Engineering a nanobody against a DUF1795 domain-containing protein

The target, a DUF1795 domain-containing protein from Thermaceae: MNKALMTLSVAVLCGALSLAQTQTAPEPRSVGDIPDSQAFVRYTNAEGGYSLEVPEGWARTVQGSSSEFAAKFNRLSLSLQKVTAMPTMQSVKTAELKILQKDRSVQVKSVKAVSLPSGSAVLIQFESQSQPNAVTGQRVALENDLYLLYKGGREIMLTLSAPKGADNVDAWKRMAHSFTWR

The starting nanobody, numbered sequentially rather than by an antibody scheme: QVQLQESGGGLEQAGDSLRLSCAASGLTSIFSAIGWFRQAPGKEREFVAYIRVLGGGTYYTNSVKGRFTISRDNAKNTVYLQMNSLKPEDTAVYYCARRDEYSLKPFDDGNVYWGQGTQVTVSS

In silico complex, binder last:
């Protein structure tokens, strides 16, 4: 990160010139990017009857058919419910969206039907806030992808969360598209 | 402004069933977990079960798996603990708790709201 390229600079410079205008508003120090070098391993939850690629080295908590993988504010979680019908864009309006919108920090960005290799799904994309840090009181703005995956009376809720502005599109797609029913 | 009110405790015989309720008021974070801890006389409070608001993921301590079931009624904002096949070892004060963090670590006391407790007594 030592981009003091301007310090050697030739320049002309007049060097004092620029340091002031290169100061932008401070960015949050939250680290939300999953690095391109992140290794992934295949995880299978036998009780839940599913498998997907998950980031290696994330803290994992597994109980029955439920799974969580976390690194700081980055989270992948899966939970299974028995349901009587496939989720649709209409059904989520009277169910999942109502739950989400009870959290006043939630701003729903889109609801769409998607096709995954594992089948049709509903994707809800929304922003939210973390709980406050217990010491500092600060909250982190979060981006969330929520997939509702259905097969034969079973619904998996797959949730991906990270600090807002993180560049995780490829990693999140990799995890969601690697999902398979077992 | 979170308030938790337990109900449903009582005296039961071994092998019987009992259902505890926890009514939660106030705004709920989608990343919250609501659940139950218990404290037997002379022992530390221990985790029993919890359920996540988003996704409904459930988690149980080993000694209650298969006997206890936690569930949530989203419309009533109420969490239930169905306690089947009760044992004398289940005798304790049961506390409803809400945890407002992403973590699945039920024993971290940061950002936890506690109810007042309800007594469950199981006689042999």
């Amino acid at each position: 990160m030592n981009k003091a390229l301007m310090t050697l600079s030739v320049a002309v410079l007049c060097g004092a010139l620029s340091l002031a205008q290169t100061q932008t508003a401070p960015e949050p120090r939250s680290v939300g990017d999953i690095p391109d070098s992140q290794a992934f391993v295949r995880y299978t939850n036998a009780e839940g009857g599913y498998s997907l690629e998950v980031p290696e080295g994330w803290a994992r908590t597994v109980q029955g058919s439920s799974s969580e993988f976390a690194a700081k504010f980055n989270r992948l979680s899966l939970s299974l419910q028995k349901v009587t019908a496939m989720p649709t864009m209409q059904s989520v309006k009277t169910a999942e969206l109502k739950i989400l919108q009870k959290d006043r920090s939630v701003q729903v960005k889109s609801v769409k039907a998607v096709s995954l290799p594992s089948g049709s799904a509903v994707l809800i994309q929304f922003e939210s806030q973390s709980q406050p840090n217990a010491v500092t009181g600060q909250r982190v703005a979060l981006e969330n992808d929520l997939y509702l995956l259905y097969k034969g009376g079973r619904e998996i809720m797959l949730t991906l969360s990270a600090p807002k502005g993180a560049d995780n599109v490829d990693a999140w797609k990799r995890m969601a598209h690697s999902f398979t029913w077992r | 402004q979170v308030q938790l009110q337990e109900s449903g405790g009582g005296l039961e015989q071994a092998g019987d069933s009992l259902r505890l309720s926890c009514a939660a008021s106030g705004l709920t974070s989608i990343f919250s977990a609501i659940g139950w801890f218990r404290q037997a006389p002379g022992k530390e409070r221990e985790f029993v079960a919890y359920i996540r608001v988003l996704g409904g993921g459930t988690y149980y301590t080993n000694s209650v798996k298969g006997r206890f079931t936690i569930s949530r009624d989203n419309a009533k904002n109420t969490v239930y603990l169905q306690m089947n096949s009760l044992k004398p070892e289940d005798t304790a004060v049961y506390y409803c708790a809400r945890r407002d963090e992403y973590s699945l670590k039920p024993f971290d006391d940061g950002n936890v709201y506690w109810g007042q407790g309800t007594q469950v007594t199981v006689s042999s």

All structures and binding effects described here are computed predictions, not laboratory measurements.

1. L27F+I30M+Y59W is expected to hurt binding. The changes put phenylalanine and methionine into CDR1, the binder's first antigen-binding loop, and a larger aromatic ring into CDR2. Neither this variant nor the starting design can be placed reliably on the target, so contacts cannot explain the loss. The starting design remains the incumbent, the best design so far.

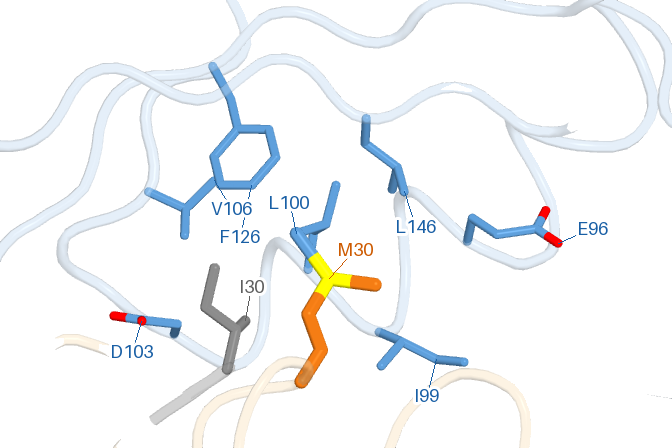
I30M, with the old side chain in gray, the new one in orange, and target residues including Leu100, Val106 and Phe126 in blue. In every panel, a dashed line is a polar contact in that particular model; the text counts only contacts that most of the models share.

2. With I30N, predicted binding is weaker. A branched hydrocarbon side chain in CDR1 becomes a polar amide, which is more costly to withdraw from water. Position 30 may therefore prefer a hydrophobic residue, although neither design has a dependable pose to support that inference. The binder keeps Ile30.

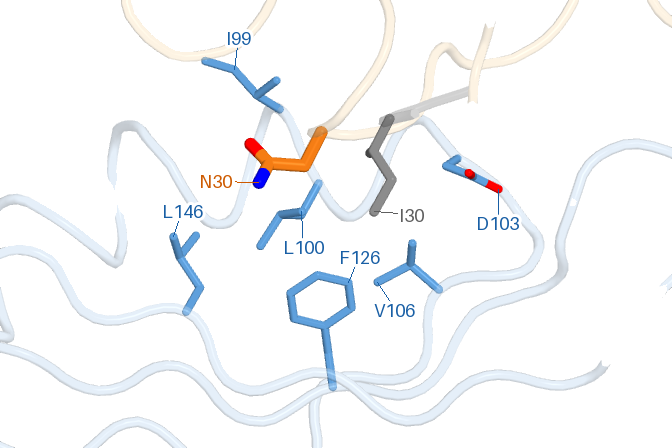
I30N, shown with target residues Ile99, Leu100, Asp103, Val106, Phe126 and Leu146.

3. S29A is predicted to be advantageous. With a hydroxyl removed from CDR1, the binder now takes up a defined position, in which its Ala29 grazes the target's Asp103 and Gln131. Such light contact hardly accounts for the gain; alanine may instead favor a loop shape that presents its neighbors well. This variant becomes the incumbent.

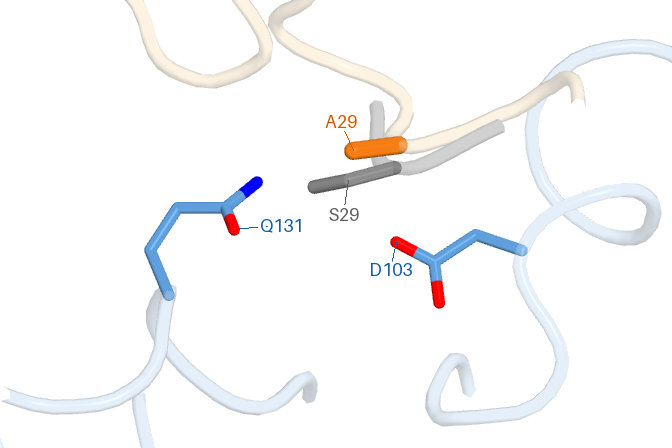
S29A, shown with target residues Asp103 and Gln131.

4. I30Y is predicted to be severely damaging. In the incumbent, Ile30 of CDR1 rests against the target's Leu100, Asp103, Val106 and Phe126, a mostly hydrophobic patch well suited to an aliphatic side chain. The tyrosine variant has no reliable placement. One possible reading is that the long, rigid ring is hard to accommodate as this particular design sits on the target. The change is dropped.

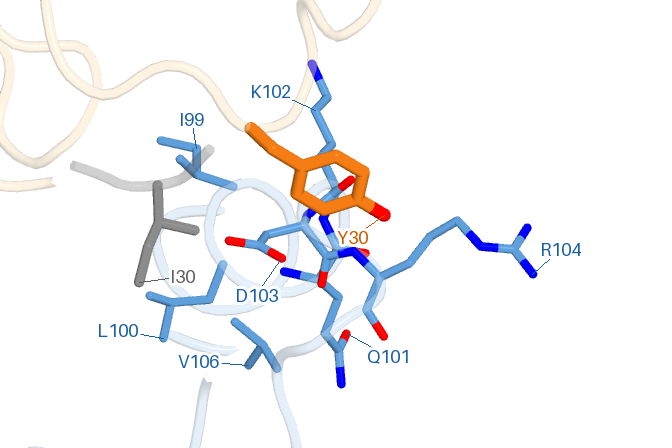
I30Y, with the variant laid onto the incumbent's pose and target residues including Ile99, Leu100, Asp103 and Val106.

5. Predicted binding is weaker after E101P+D109W, both in CDR3. The binder's Glu101 had lain against the target's Gln131, while its Asp109 had no lasting contact; afterward, the pose is uncertain. Proline restricts the backbone and tryptophan adds much bulk, so either could disturb the loop, but their effects cannot be separated. Neither is kept.

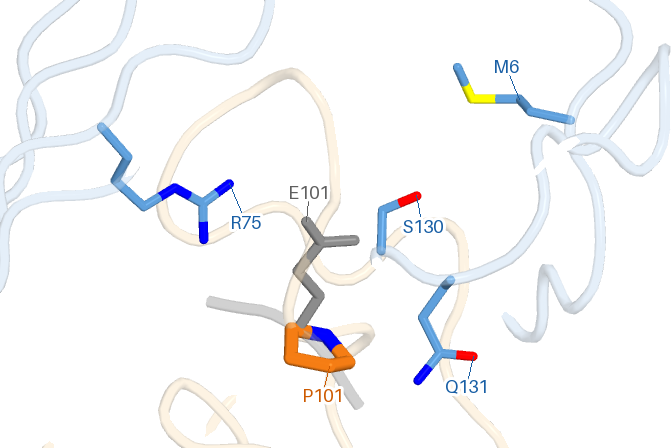
E101P, shown with target residues Met6, Arg75, Ser130 and Gln131.

6. F31M+L54Y+G55L is expected to hurt. In the incumbent, Phe31 of CDR1 leans on the target's Thr159. In CDR2, Leu54 nestles against the target's hydrophobic Ile99, Leu100 and Met157, and Gly55 brushes the target's Gln81 and Met157. The variant finds no clear pose. Enlarging adjacent CDR2 residues may crowd a surface that leucine already matches, though losing the ring at position 31 could also matter. The incumbent stands.

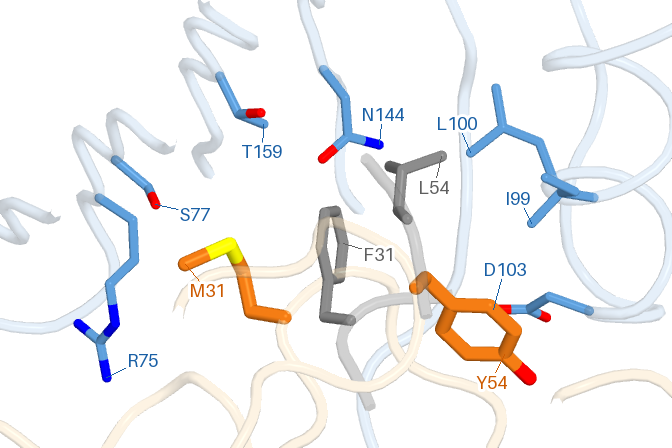
L54Y and F31M, shown with target residues including Arg75, Ile99, Leu100 and Thr159.

7. V53I+L54V makes predicted binding much weaker. The binder's Val53 had only skimmed the target's Ile99, leaving the closer hydrophobic packing to its CDR2 neighbor, Leu54. After the changes, the complex is no longer well defined. Valine is shorter than leucine and branches nearer the backbone, so it may fail to reach the same surface, although the larger residue at position 53 may share the blame. Both changes are discarded, conservative as they look.

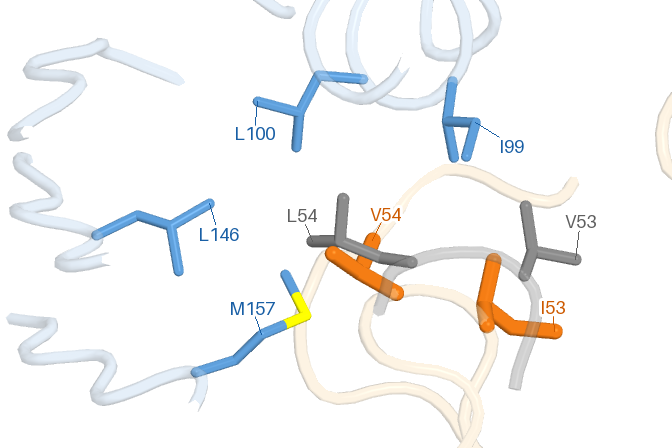
L54V and V53I, shown with target residues Ile99, Leu100, Leu146 and Met157.

8. Y50K+G56V+P106D is predicted to be highly damaging. Tyr50 of CDR2 and Pro106 of CDR3 had both pressed against the target's Gln63, on a strand, while the binder's Gly56 lightly met the target's Gln81. No trustworthy pose remains. The step turns packing residues into charged ones and replaces a flexible glycine with a branched residue, any of which might be responsible. None is retained.

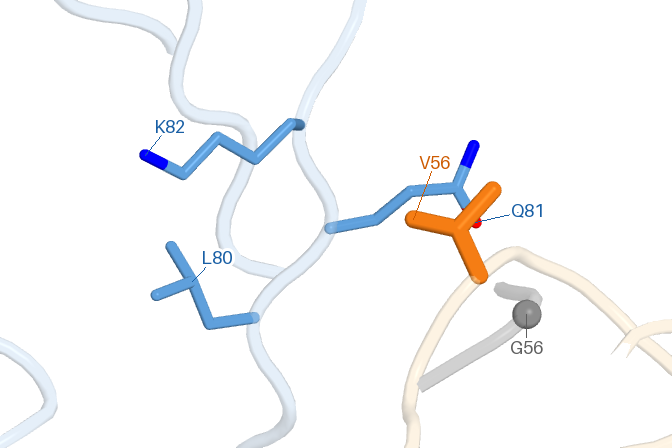
G56V, with the variant laid onto the incumbent's pose and target residues Leu80, Gln81 and Lys82.

9. T28D is expected to hurt. Thr28 of CDR1 had made glancing contact with the target's Lys102 and Asp103, where a helix gives way to a loop, and the aspartate variant cannot be placed with confidence. A carboxylate could in principle pair with the lysine, but repulsion from the target's aspartate may outweigh that attraction. Threonine stays.

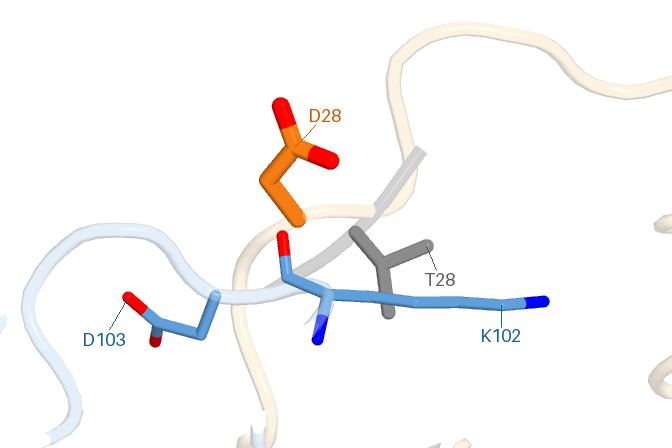
T28D, shown with target residues Lys102 and Asp103.

10. With T28V+L104D+N111D, predicted binding is far weaker. Leu104 of CDR3 had packed against the target's Ala59 and Ala70 and formed a backbone hydrogen bond to its Thr61. The binder's Thr28 was only lightly engaged, and its Asn111 had no steady partner. The variant lacks a dependable pose. Putting a charge against small hydrophobic side chains is a plausible cause, but L104D is not tested alone. The incumbent still carries only S29A.

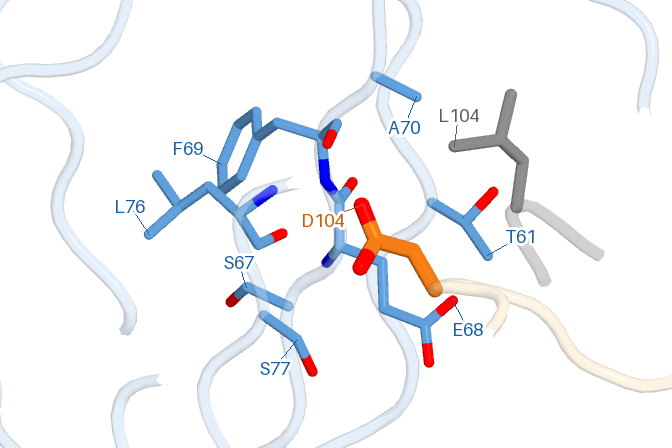
L104D, with the variant laid onto the incumbent's pose and target residues including Thr61, Ser67, Glu68 and Ala70.

11. I30Y+D109M is expected to help greatly. Tyr30 of CDR1 covers the target's Leu100, Asp103, Val106 and Phe126, as isoleucine did, and extends to its Ser128. It also hydrogen-bonds to that serine and makes a backbone hydrogen bond to the aspartate. A ring tipped with a hydroxyl appears to suit this hydrophobic patch with a polar rim. The pose shifts as well: the binder's Phe31 moves from the target's Thr159 to Gln131, the binder's Tyr102 gains a backbone hydrogen bond to that glutamine, and the binder's Leu54 reaches the target's Glu96. Yet I30Y alone is severely damaging in the prediction of step 4, and the only difference here is D109M in CDR3. Met109, like the aspartate before it, has no steady target contact, so contacts do not explain the reversal; an indirect effect on loop shape is possible. Both changes enter the incumbent.

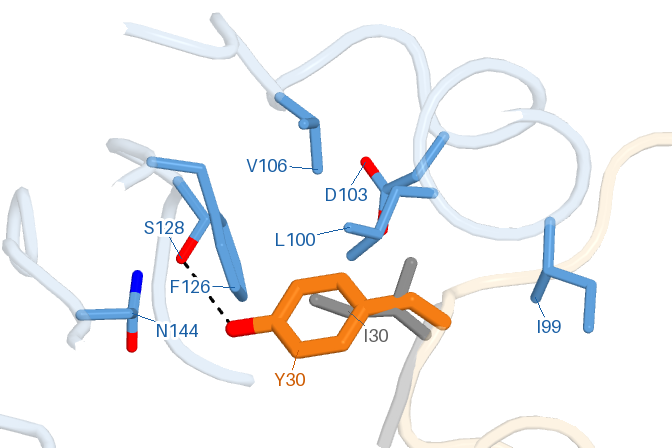
I30Y, shown with target residues including Leu100, Asp103, Val106, Phe126 and Ser128.

12. T28I+Y30V is predicted to be very damaging. The binder's Ile28 grazes the target's Lys102 and Asp103 much as threonine did. Its Val30 keeps the backbone hydrogen bond to the target's Asp103 and still meets Phe126, but loses the rest of the patch, including the bond to Ser128. The target's Gln131 gains contact with the binder's Asp100 while losing the binder's Phe31 and its bond to Tyr102. These differences suggest that valine is too short for position 30, although the changes are not isolated. Neither is adopted.

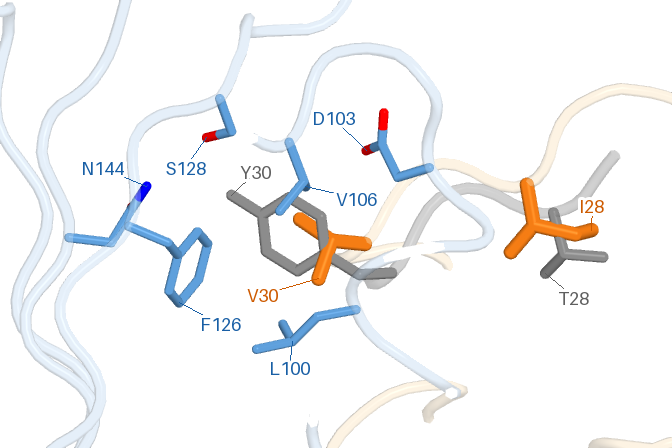
Y30V and T28I, shown with target residues including Leu100, Asp103, Phe126 and Ser128.

13. Predicted binding is stronger with F31R+A33I+Y102W. In CDR3, Tyr102 had lain against the target's Arg75, Ser130 and Leu142, with a backbone hydrogen bond to Gln131; Trp102 instead rests on the target's strand residues Ser77 and Thr159. In CDR1, Arg31 gives up phenylalanine's contact with the target's Gln131 and sits near the target's Arg75, a normally unfavorable pairing of like charges. Position 33 has no steady contact before or after. Elsewhere, the binder's Arg52 gains a hydrogen bond to the target's Ser77 and packing against Ser79, while the binder's Leu104 loses a backbone hydrogen bond to the target's Glu68. The broad indole lying over small side chains, together with the newly engaged Arg52, may outweigh the costs, but no single change can be credited. All three are carried forward.

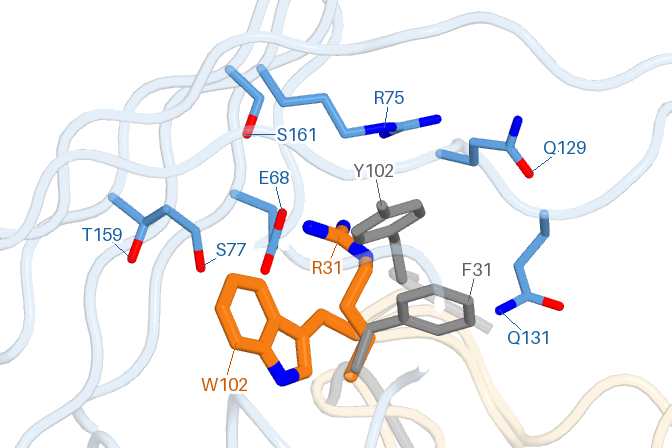
Y102W and F31R, shown with target residues including Arg75, Ser77, Gln131 and Thr159.

14. Y30I+W102Y, which restores two starting residues, is expected to hurt badly. The binder's Ile30 still touches the target's Leu100, Asp103 and Phe126, but lacks tyrosine's hydrogen bonds and its reach to Val106 and Ser128. The binder's Tyr102 lies against the target's Arg75 instead of Ser77 and Thr159. A hydrogen bond between the backbones of the binder's Thr28 and the target's Asp103 also disappears, and new contact between the binder's Asn74 and the target's Ile99 apparently fails to compensate. Either reversion could contribute, and the incumbent is unchanged.

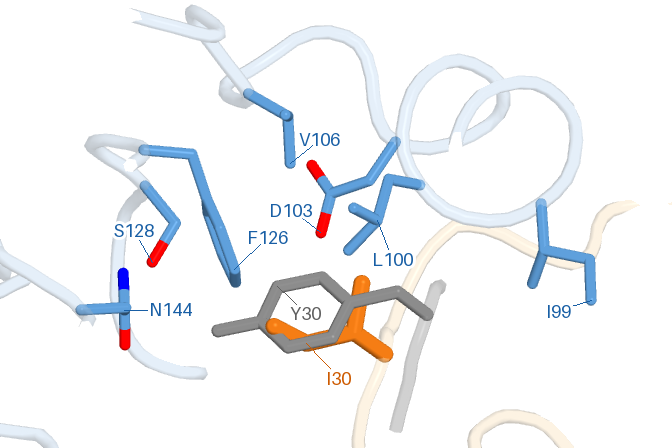
Y30I, shown with target residues including Leu100, Asp103, Val106, Phe126 and Ser128.

15. T28I+A29S+Y30V leaves predicted binding much weaker. In CDR1, Ile28 packs against the target's Lys102 but loses threonine's backbone bond to Asp103. The binder's Ser29 grazes that aspartate and, unlike alanine, misses the target's Gln131. The binder's Val30 retains the target's Leu100 and Val106 and the backbone bond to Asp103, but not Phe126 or Ser128. The pose shifts, bringing the binder's Asn74 against the target's Ile99 and into a backbone hydrogen bond with Lys102. Meanwhile the binder loses the salt bridge from its Lys65 to the target's Glu47, and the packing of its Trp102 and Leu104 on the target's Ser77 and Gln63, respectively. Remodelling CDR1 thus seems able to loosen distant parts of the interface. The changes are rejected.

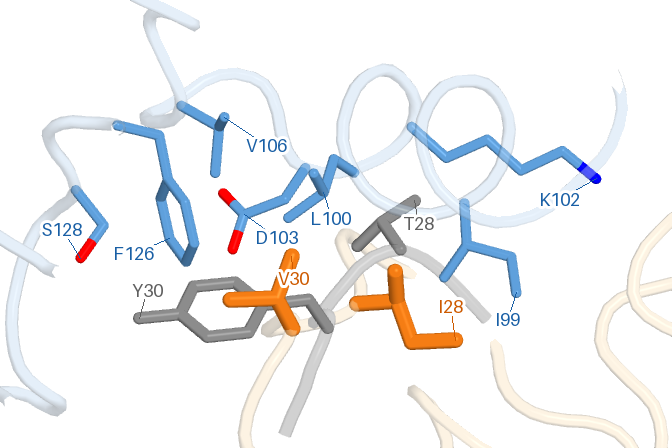
Y30V and T28I, shown with target residues including Leu100, Lys102, Asp103 and Val106.

The best design overall is the incumbent from step 13, S29A+I30Y+F31R+A33I+Y102W+D109M. Its interface is modelled with confidence, and its predicted binding is far stronger than that of the start. Its sequence is: QVQLQESGGGLEQAGDSLRLSCAASGLTAYRSIIGWFRQAPGKEREFVAYIRVLGGGTYYTNSVKGRFTISRDNAKNTVYLQMNSLKPEDTAVYYCARRDEWSLKPFDMGNVYWGQGTQVTVSS

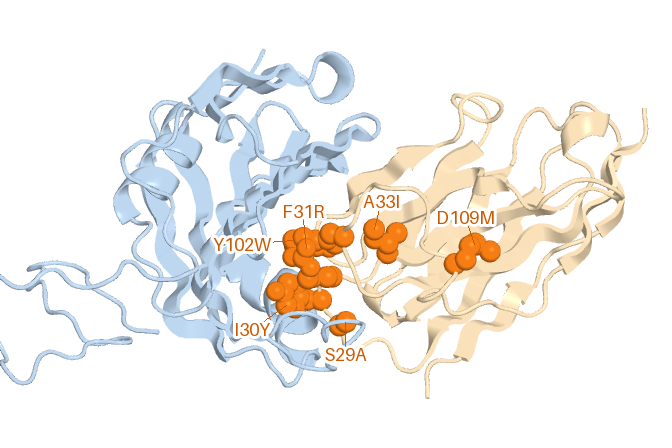
The whole final complex, with the target in pale blue, the binder in pale orange, and side chains that differ from the start as orange spheres.

The predictions favor a binder that covers both the hydrophobic patch around the target's Leu100 and the nearby strands. On the patch, they favor tyrosine at binder position 30, packing broadly and hydrogen-bonding to the target's Asp103 and Ser128, though its benefit appears only alongside Met109. The binder's Ala29 is preferred to serine, its Thr28 pairs backbones with the target's Asp103, and its Leu54 supplies an aliphatic side chain for the target's Glu96, Ile99, Leu100 and Met157.

On the strands, the favored design sets a broad aromatic, Trp102, over the target's Ser77 and Thr159, and a hydrophobic Leu104 against the target's Thr61, Gln63 and Ser66 to Glu68. The tryptophan arrives with Arg31 and Ile33, so its separate worth is unknown. The binder's Tyr50 and Tyr59 engage the target's Gln63, and its Arg52, Lys65, Asn77 and Asp100 make polar links to the target's Ser77, Glu47, Lys102 and Gln131, respectively.

The predictions disfavor aspartate at binder position 28 and asparagine at 30. On the less certain evidence of combined changes, they also disfavor shrinking Tyr30 to valine or isoleucine, replacing Leu54 with valine or tyrosine, enlarging Gly55 or Gly56, placing proline at 101, and introducing charges at 50, 104 or 106.